The target was a cupin type-2 domain-containing protein from unclassified Candidatus Bathyarchaeota.

Target sequence: MEIIEYLDQPKFEFVSDVLGRVLINGKNMTFFIVEIPFGKNVPLHSHPHEQMGICLAGEAEFSNGIEKKIVRKGMVYRFEPNEKHEVRTINTDSSIFLDVFSPPRSEYIAMQKRFESVNH

Starting nanobody (VHH), numbered sequentially along the chain: QVQLVESGGGLVQVGGSLRLSCVVSGSDFEGYLVGWYRQAPGKRREMVADINPFGGTYYAGSVKGRFTISRDNAKKTSYLQMNNVKPEDTGVYYCRLGLGKSYWGQGTQVTVSS

The predicted pose of the binder on its target:
């Protein structure tokens, strides 16, 4: 059983001015949290991992390069493997998302192992 | 004292290539995002490319497919490979080191001529 406080996890800039935290890396998935300040975005990109998530706070415009949709607190979403996506915070001081990737993000697994060795 | 020094700018013909370098001193490098920004005269500074601590890269739409950002943590250096350059790519290119707080270089001029 693994239990953590997400605010205690190390933060890094995932994209300029956008802060991310790796939460938990399991055998089959990675939990990740990201905060996007007002007027900032995660530019259009893709990855081979399936991504699901939920908006924990704020409001953002989501796009897959074909359509755009507004996502607010409590709304959930899914991106297929290799589906392009972009996220921009609108109307609020920031937005916060919990994202889940499957399979696990290998670069985030290395970070979790490093923190386990330091806490030894 | 954190210092960022850009180099590799200059004159390049339309369709040509140029490689910019940003060397960081006075700080840890590995835990920081490195970004490249550019500013044309009379315009706002705009993001061009980011590379995060894990090697994830993000590009402005205007340069995607033409520019490649990379980093060498051992040399505390980031590179911006600019291919198939256009007149719109002309400007001063700045590197940024970020972890909530920003550190900026002084910039290197890139001029694209026909």
């Amino acid at each position: 059983m693994e239990i953590i406080e997400y605010l205690d996890q190390p933060k890094f800039e995932f994209v300029s001015d956008v802060l991310g935290r790796v939460l938990i890396n399991g055998k089959n998935m990675t939990f990740f949290i990201v905060e996007i300040p007002f007027g900032k975005n995660v530019p259009l990109h893709s990855h081979p991992h399936e991504q699901m998530g939920i908006c924990l706070a704020g409001e953002a415009e989501f796009s897959n390069g074909i359509e755009k949709k507004i996502v607010r607190k409590g709304m959930v979403y899914r991106f297929e493997p290799n589906e392009k996506h972009e996220v921009r915070t609108i109307n609020t001081d920031s937005s916060i998302f919990l994202d889940v990737f499957s399979p696990p993000r290998s670069e985030y697994i290395a970070m979790q192992k490093r923190f386990e060795s330091v806490n030894h | 004292q954190v210092q960022l020094v850009e180099s590799g700018g200059g004159l390049v013909q339309v369709g040509g290539s140029l490689r910019l370098s940003c060397v960081v001193s006075g700080s840890d490098f590995e835990g920081y995002l490195v970004g490249w920004y550019r500013q044309a005269p009379g315009k706002r500074r705009e993001m061009v490319a980011d590379i995060n601590p894990f090697g994830g890269t993000y590009y402005a739409g205007s340069v995607k497919g033409r520019f490649t950002i990379s980093r060498d943590n051992a040399k505390k250096t980031s590179y911006l490979q600019m291919n198939n350059v256009k007149p719109e790519d002309t400007g001063v290119y700045y590197c940024r080191l970020g972890l909530g707080k920003s550190y900026w270089g002084q910039g290197t001029q890139v001029t694209v001529s026909s």

All structures and binding outcomes described here came from a prediction model, not from measurement.

## Mutant 1: P53F and Y58S

Both mutations fell in the binder's CDR2. Pro53 lay against target Phe12, and Tyr58 covered target Phe14, Val15, Val42, Pro43 and His45. Predicted binding was much weaker than for the starting design, which remained the incumbent, and no reliable complex emerged. Replacing proline may have loosened the loop, and serine could cover little of the tyrosine's patch, but the effects could not be separated.

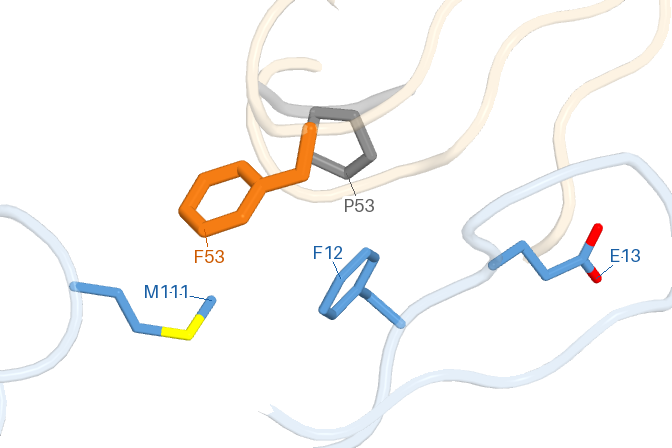
P53F overlaid on the incumbent's pose near target Phe12, Glu13 and Met111, with the old side chain gray, the new one orange and target residues blue. Only one of the repeated predictions is pictured each time, with dashes for its possible hydrogen bonds; a bond that most other predictions lack is treated as absent in the text.

## Mutant 2: R96Q

Arg96, in the binder's CDR3, formed salt bridges with target Glu13 and Asp17. R96Q was predicted to diminish binding sharply and was discarded. The model could not place the mutant with confidence. Glutamine can donate hydrogen bonds but carries no charge, so this acidic patch probably needed a positive partner.

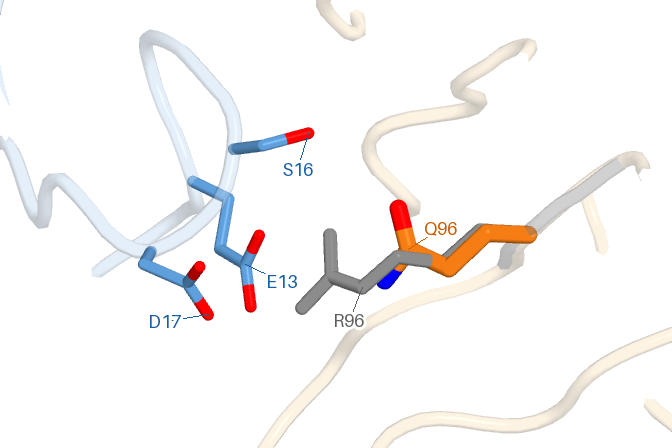
R96Q overlaid on the incumbent's pose, with target Glu13, Ser16 and Asp17.

## Mutant 3: Y58S and G98R

Y58S again removed the binder ring that lay across target Phe14, Val15, Val42, Pro43 and His45. G98R replaced a CDR3 glycine that only grazed target Glu13. The pair was expected to reduce affinity greatly, and the incumbent stood. No dependable binding mode was found, and either the lost aromatic surface or the added bulk in CDR3 could have been responsible.

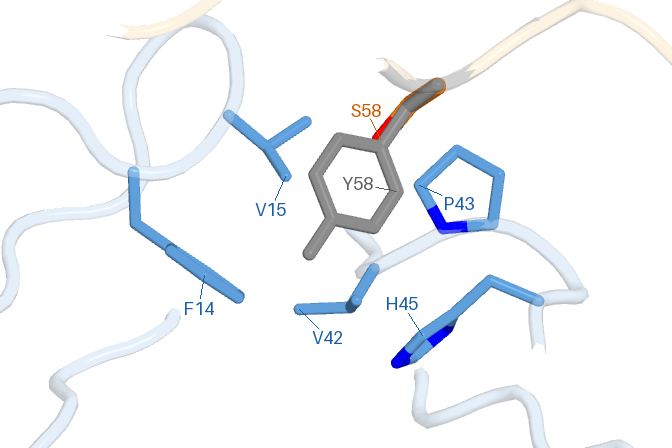
Y58S overlaid on the incumbent's pose, with target Phe14, Val15, Val42, Pro43 and His45.

## Mutant 4: G31I

Gly31, in the binder's CDR1, made only glancing contact with target Phe12. With G31I, predicted binding was stronger, and the mutant became the incumbent. Ile31 rested against Met111 and Phe115 on a target helix. The gain likely came from burying a nonpolar surface that glycine, lacking a side chain, could not reach.

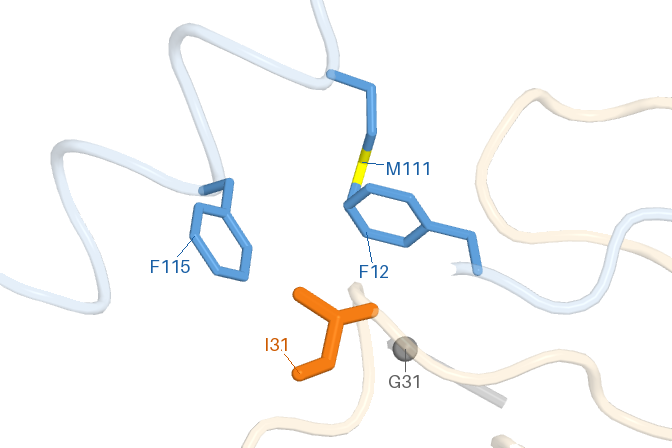
G31I with target Phe12, Met111 and Phe115.

## Mutant 5: Y58L and L99K

In the new incumbent, binder Tyr58 contacted target Val15, Pro43 and His45. Leu99, in CDR3, leaned on target Phe12 and hydrogen-bonded to Glu13 through its own backbone. Together the mutations were predicted to diminish binding severely, and neither was kept. The position of the binder became uncertain. Leucine may have been a poor substitute for a flat ring, or lysine for a nonpolar contact.

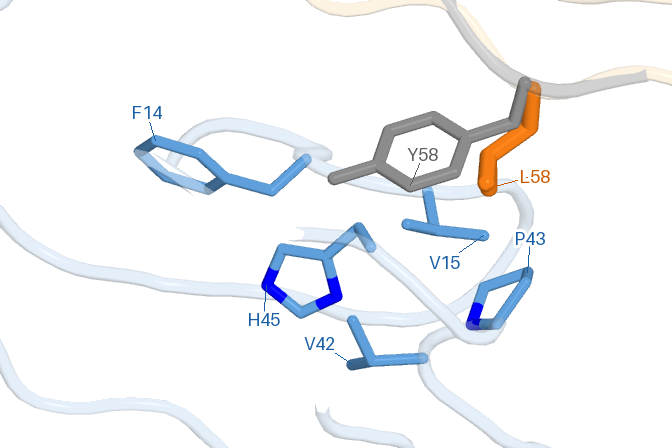
Y58L overlaid on the incumbent's pose, with target Phe14, Val15, Val42, Pro43 and His45.

## Mutant 6: I31T

Binder Ile31 sat against target Met111 and Phe115. Changing it to threonine was expected to reduce affinity, so isoleucine stayed. Thr31 still reached Phe115 but lost Met111. Threonine is branched like isoleucine but smaller and more polar, which suggested that this site rewarded hydrophobic bulk.

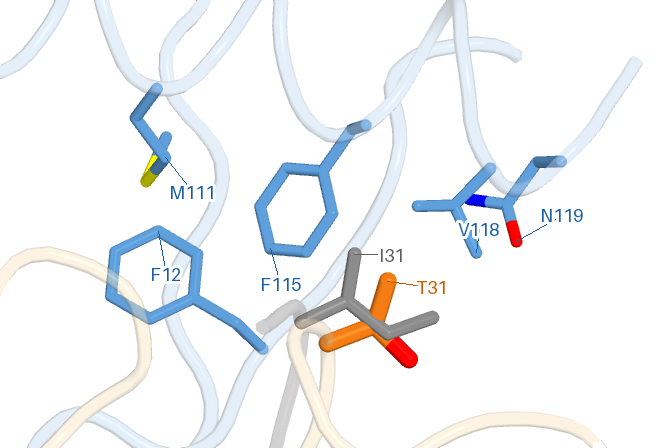
I31T with target Phe12, Met111, Phe115, Val118 and Asn119.

## Mutant 7: F54V and Y58H

In the binder's CDR2, Phe54 contacted target Phe12, Val22, Glu107, Tyr108 and Met111, while Tyr58 touched Val15, Pro43 and His45. The double mutation was predicted to boost binding and was carried forward. Val54 retained only Glu107 and Met111, and His58 retained Val15 and Pro43. The backbone of binder Pro53 gained a hydrogen bond to target Arg114, while framework Tyr37 lost its bond to target Ser16. Smaller side chains may have let the loop settle differently against the helix, although neither mutation could be credited alone.

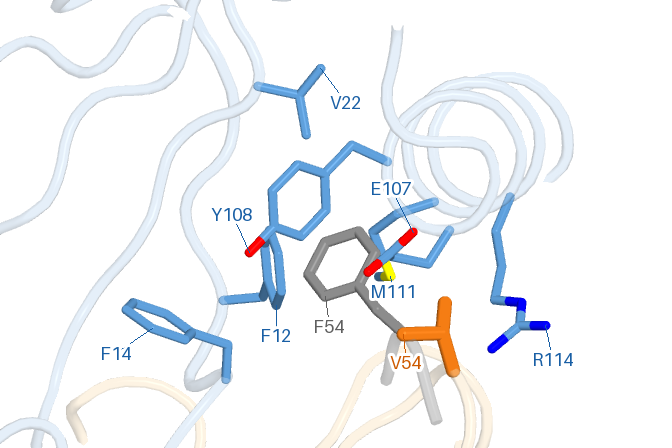
F54V with target Phe12, Phe14, Val22, Glu107, Tyr108, Met111 and Arg114.

## Mutant 8: N52P

Binder Asn52, also in CDR2, lay against target Phe14 and hydrogen-bonded to its backbone. Predicted binding was stronger with N52P, which joined the incumbent. Pro52 gave up the hydrogen bond but stayed against Phe14, and binder Val54 now reached target Phe12 and Tyr108. Consecutive prolines at 52 and 53 may have stiffened the loop in a shape that seated the valine better.

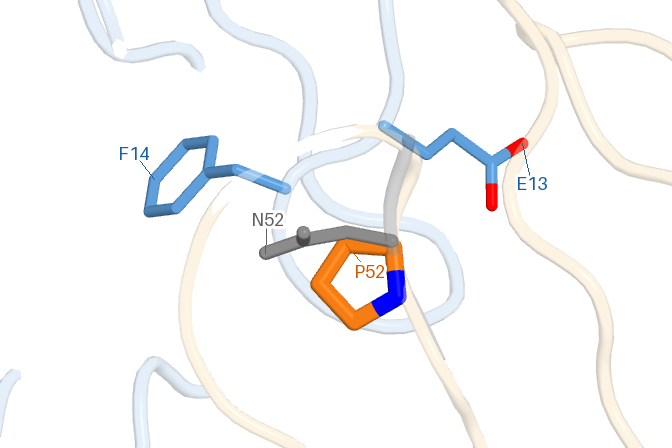
N52P with target Glu13 and Phe14.

## Mutant 9: L33N

Leu33, in the binder's CDR1, rested on target Glu13, Val15 and Ser16. L33N was predicted to diminish binding and was set aside. Asn33 formed hydrogen bonds to Glu13 and Ser16 and still lay against Glu13, but no longer touched Val15. The new bonds apparently did not repay the lost nonpolar contact and the cost of stripping water from an amide.

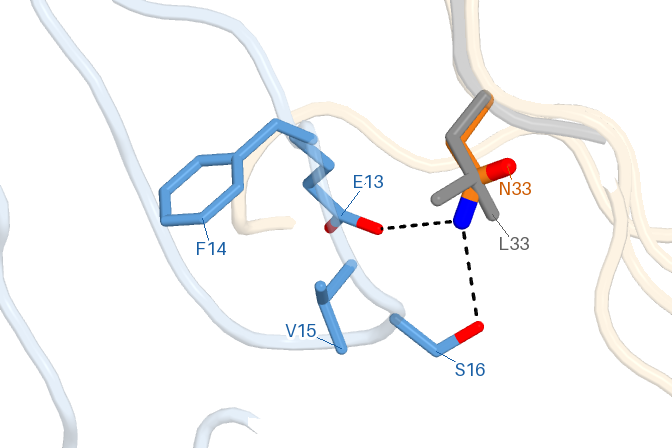
L33N with target Glu13, Phe14, Val15 and Ser16.

## Mutant 10: L33D

The same binder leucine, spanning target Glu13, Val15 and Ser16, was next changed to aspartate. Predicted binding was far weaker, and Leu33 was retained. The model gave no trustworthy arrangement of the two proteins. Aspartate shared asparagine's polarity and added a negative charge near Glu13, so repulsion plausibly explained the larger penalty.

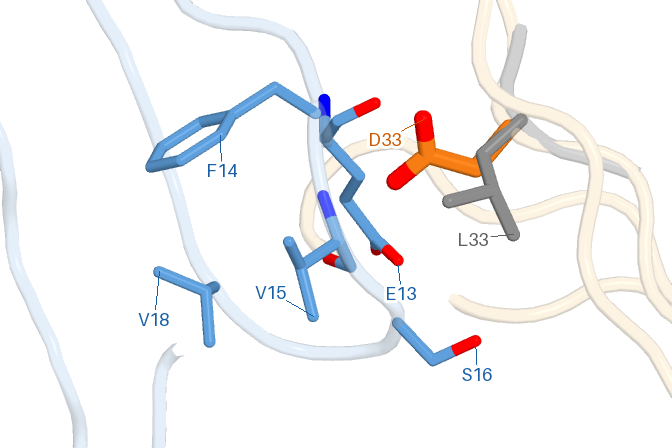
L33D overlaid on the incumbent's pose, with target Glu13, Phe14, Val15, Ser16 and Val18.

## Mutant 11: Y32T and V54W

Binder Tyr32, in CDR1, had no consistent contact with the target, whereas Val54 nestled among target Phe12, Glu107, Tyr108 and Met111. This combination was expected to reduce affinity substantially and was rejected. The complex could not be modelled reliably. Tryptophan may have been too large for a site that had accepted phenylalanine and valine, but losing Tyr32 could also have altered the shape of CDR1.

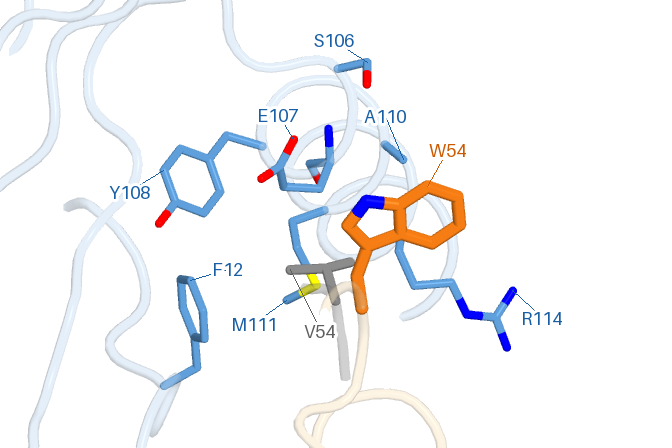
V54W with target Phe12, Ser106, Glu107, Tyr108, Ala110, Met111 and Arg114.

## Mutant 12: E30Q and L99R

Glu30, in the binder's CDR1, touched target Arg114 and Val118, with its backbone hydrogen-bonded to Arg114. Binder Leu99 touched target Phe12 and made a backbone hydrogen bond to Glu13. The two mutations were expected to enhance affinity, and both entered the incumbent. Gln30 kept the Arg114 interactions but lost Val118. Arg99 kept the bond to Glu13 and traded the Phe12 contact for a hydrogen bond to the backbone of target Lys11. That bond, or a more positive binder facing the acidic patch, may have helped, but neither mutation was tested separately.

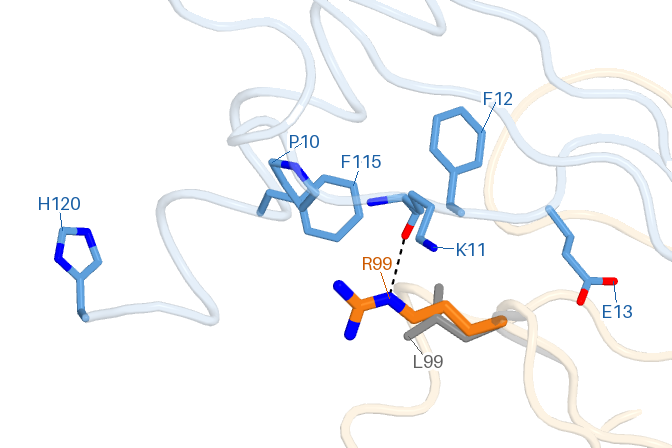
L99R with target Pro10, Lys11, Phe12, Glu13, Phe115 and His120.

## Mutant 13: G98R

G98R was now tested alone, at the binder glycine that just brushed target Glu13. It was predicted to diminish binding greatly, and glycine stayed. Arg98 lay along Glu13, formed salt bridges with Glu13 and Asp17, and hydrogen-bonded to Ser16. Elsewhere, however, binder Ile31 lost target Arg114, His58 lost Val15, and framework-adjacent Asp50 of CDR2 lost its bond to the Ser16 backbone. The arginine probably crowded a patch already served by Arg96 and shifted the binder, which could also have contributed to the result for mutant 3.

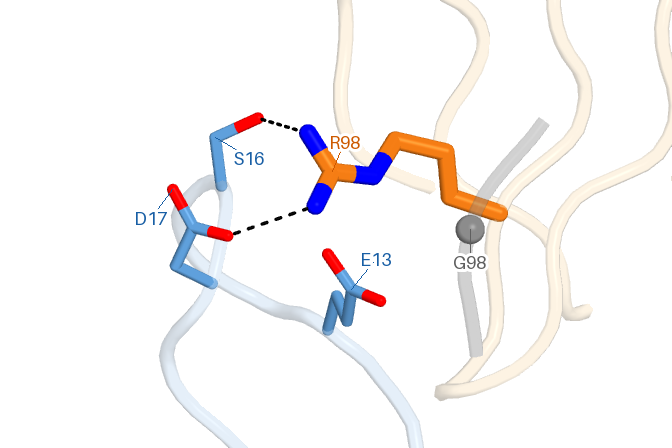
G98R with target Glu13, Ser16 and Asp17.

## Mutant 14: V54A and R96N

Binder Val54 contacted target Phe12, Glu107, Tyr108 and Met111, and Arg96 paired with Glu13 and Asp17. With both replaced, predicted binding was much weaker and the incumbent was unchanged. No convincing complex was obtained. Given the effect of R96Q, losing the charge was probably sufficient, so the cost of the smaller alanine remained unknown.

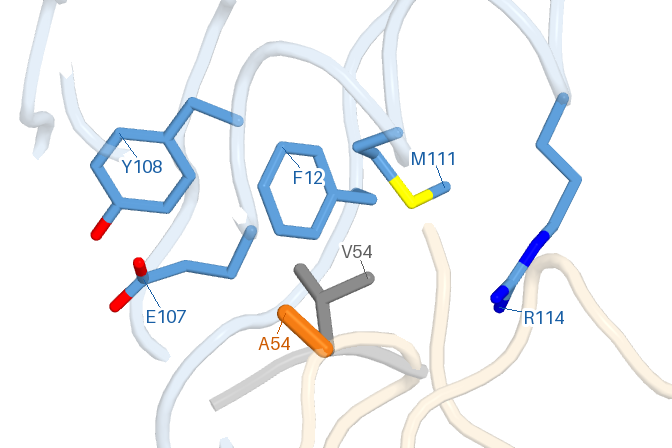
V54A overlaid on the incumbent's pose, with target Phe12, Glu107, Tyr108, Met111 and Arg114.

## Mutant 15: G100V

Gly100, in the binder's CDR3, hydrogen-bonded through its backbone to target Glu13. G100V was expected to reduce affinity and was not adopted. Val100 touched target Lys11 and binder Arg99 picked up Phe12, but both residues lost their backbone bonds to Glu13. Branched valine likely could not adopt the backbone shape that glycine allowed.

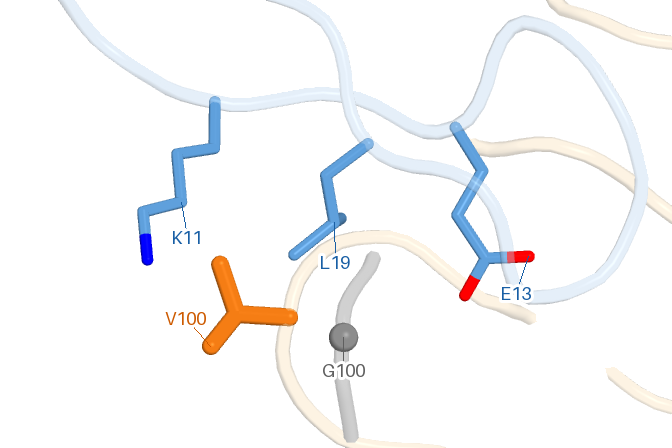
G100V with target Lys11, Glu13 and Leu19.

## Mutant 16: D28L

Asp28, in the binder's CDR1, lay against target Val118. Predicted binding was far weaker with D28L, and the mutation was dropped. The model no longer docked the binder with confidence. The contacts did not explain this, since leucine would ordinarily suit a valine neighbor, though aspartate may have supported the loop's shape.

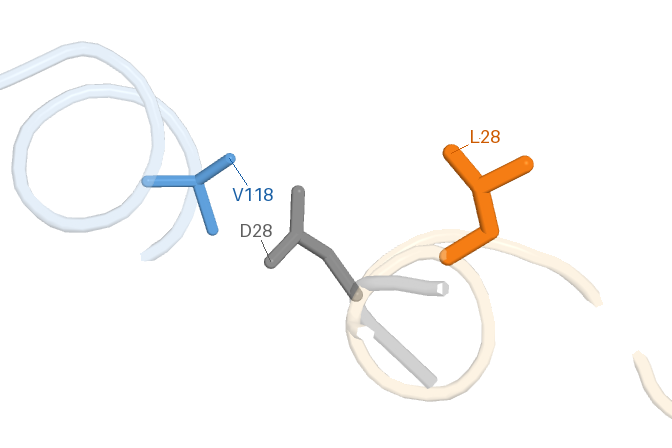
D28L overlaid on the incumbent's pose, with target Val118.

## Final design and target preferences

The best design was mutant 12, carrying E30Q, G31I, N52P, F54V, Y58H and L99R. Its predicted binding was much stronger than that of the starting nanobody, and its interface was modelled with confidence.

Final sequence: QVQLVESGGGLVQVGGSLRLSCVVSGSDFQIYLVGWYRQAPGKRREMVADIPPVGGTHYAGSVKGRFTISRDNAKKTSYLQMNNVKPEDTGVYYCRLGRGKSYWGQGTQVTVSS

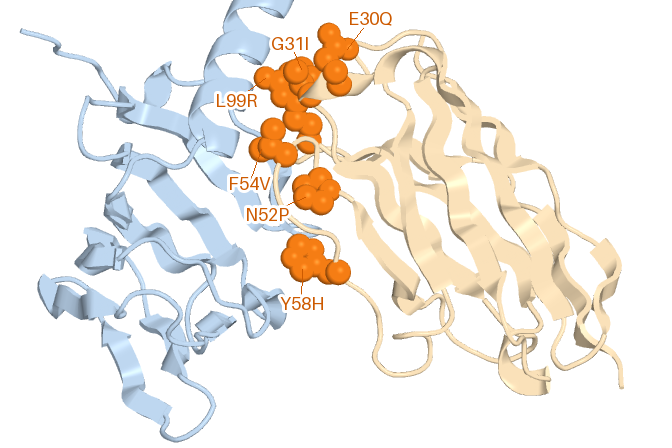
The final complex, with the target pale blue, the binder pale orange and side chains that differ from the start as orange spheres.

Along the target segment from Lys11 to Asp17, the predictions favored a positive charge at binder position 96 facing Glu13 and Asp17, and nonpolar leucine at 33 over Val15. Glycines were preferred at 98 and 100, apparently leaving the CDR3 backbone free to bond with Glu13. Binder Asp50 hydrogen-bonded to Ser16 but was never varied.

Against the target helix bearing Met111, Arg114 and Phe115, the predictions favored hydrophobic bulk at binder position 31. In CDR2 they favored proline at 52 against target Phe14, ahead of the retained Pro53. Valine at 54 with histidine at 58, and glutamine at 30 with arginine at 99, were supported only as pairs. Every mutant with serine or leucine at 58 fared poorly, though always alongside another mutation.

The predictions argued against neutralizing binder Arg96, placing polar or acidic residues at 33, putting arginine at 98 or valine at 100, and replacing Asp28 with leucine. New hydrogen bonds and salt bridges were not favored when they displaced contacts that already fitted the target.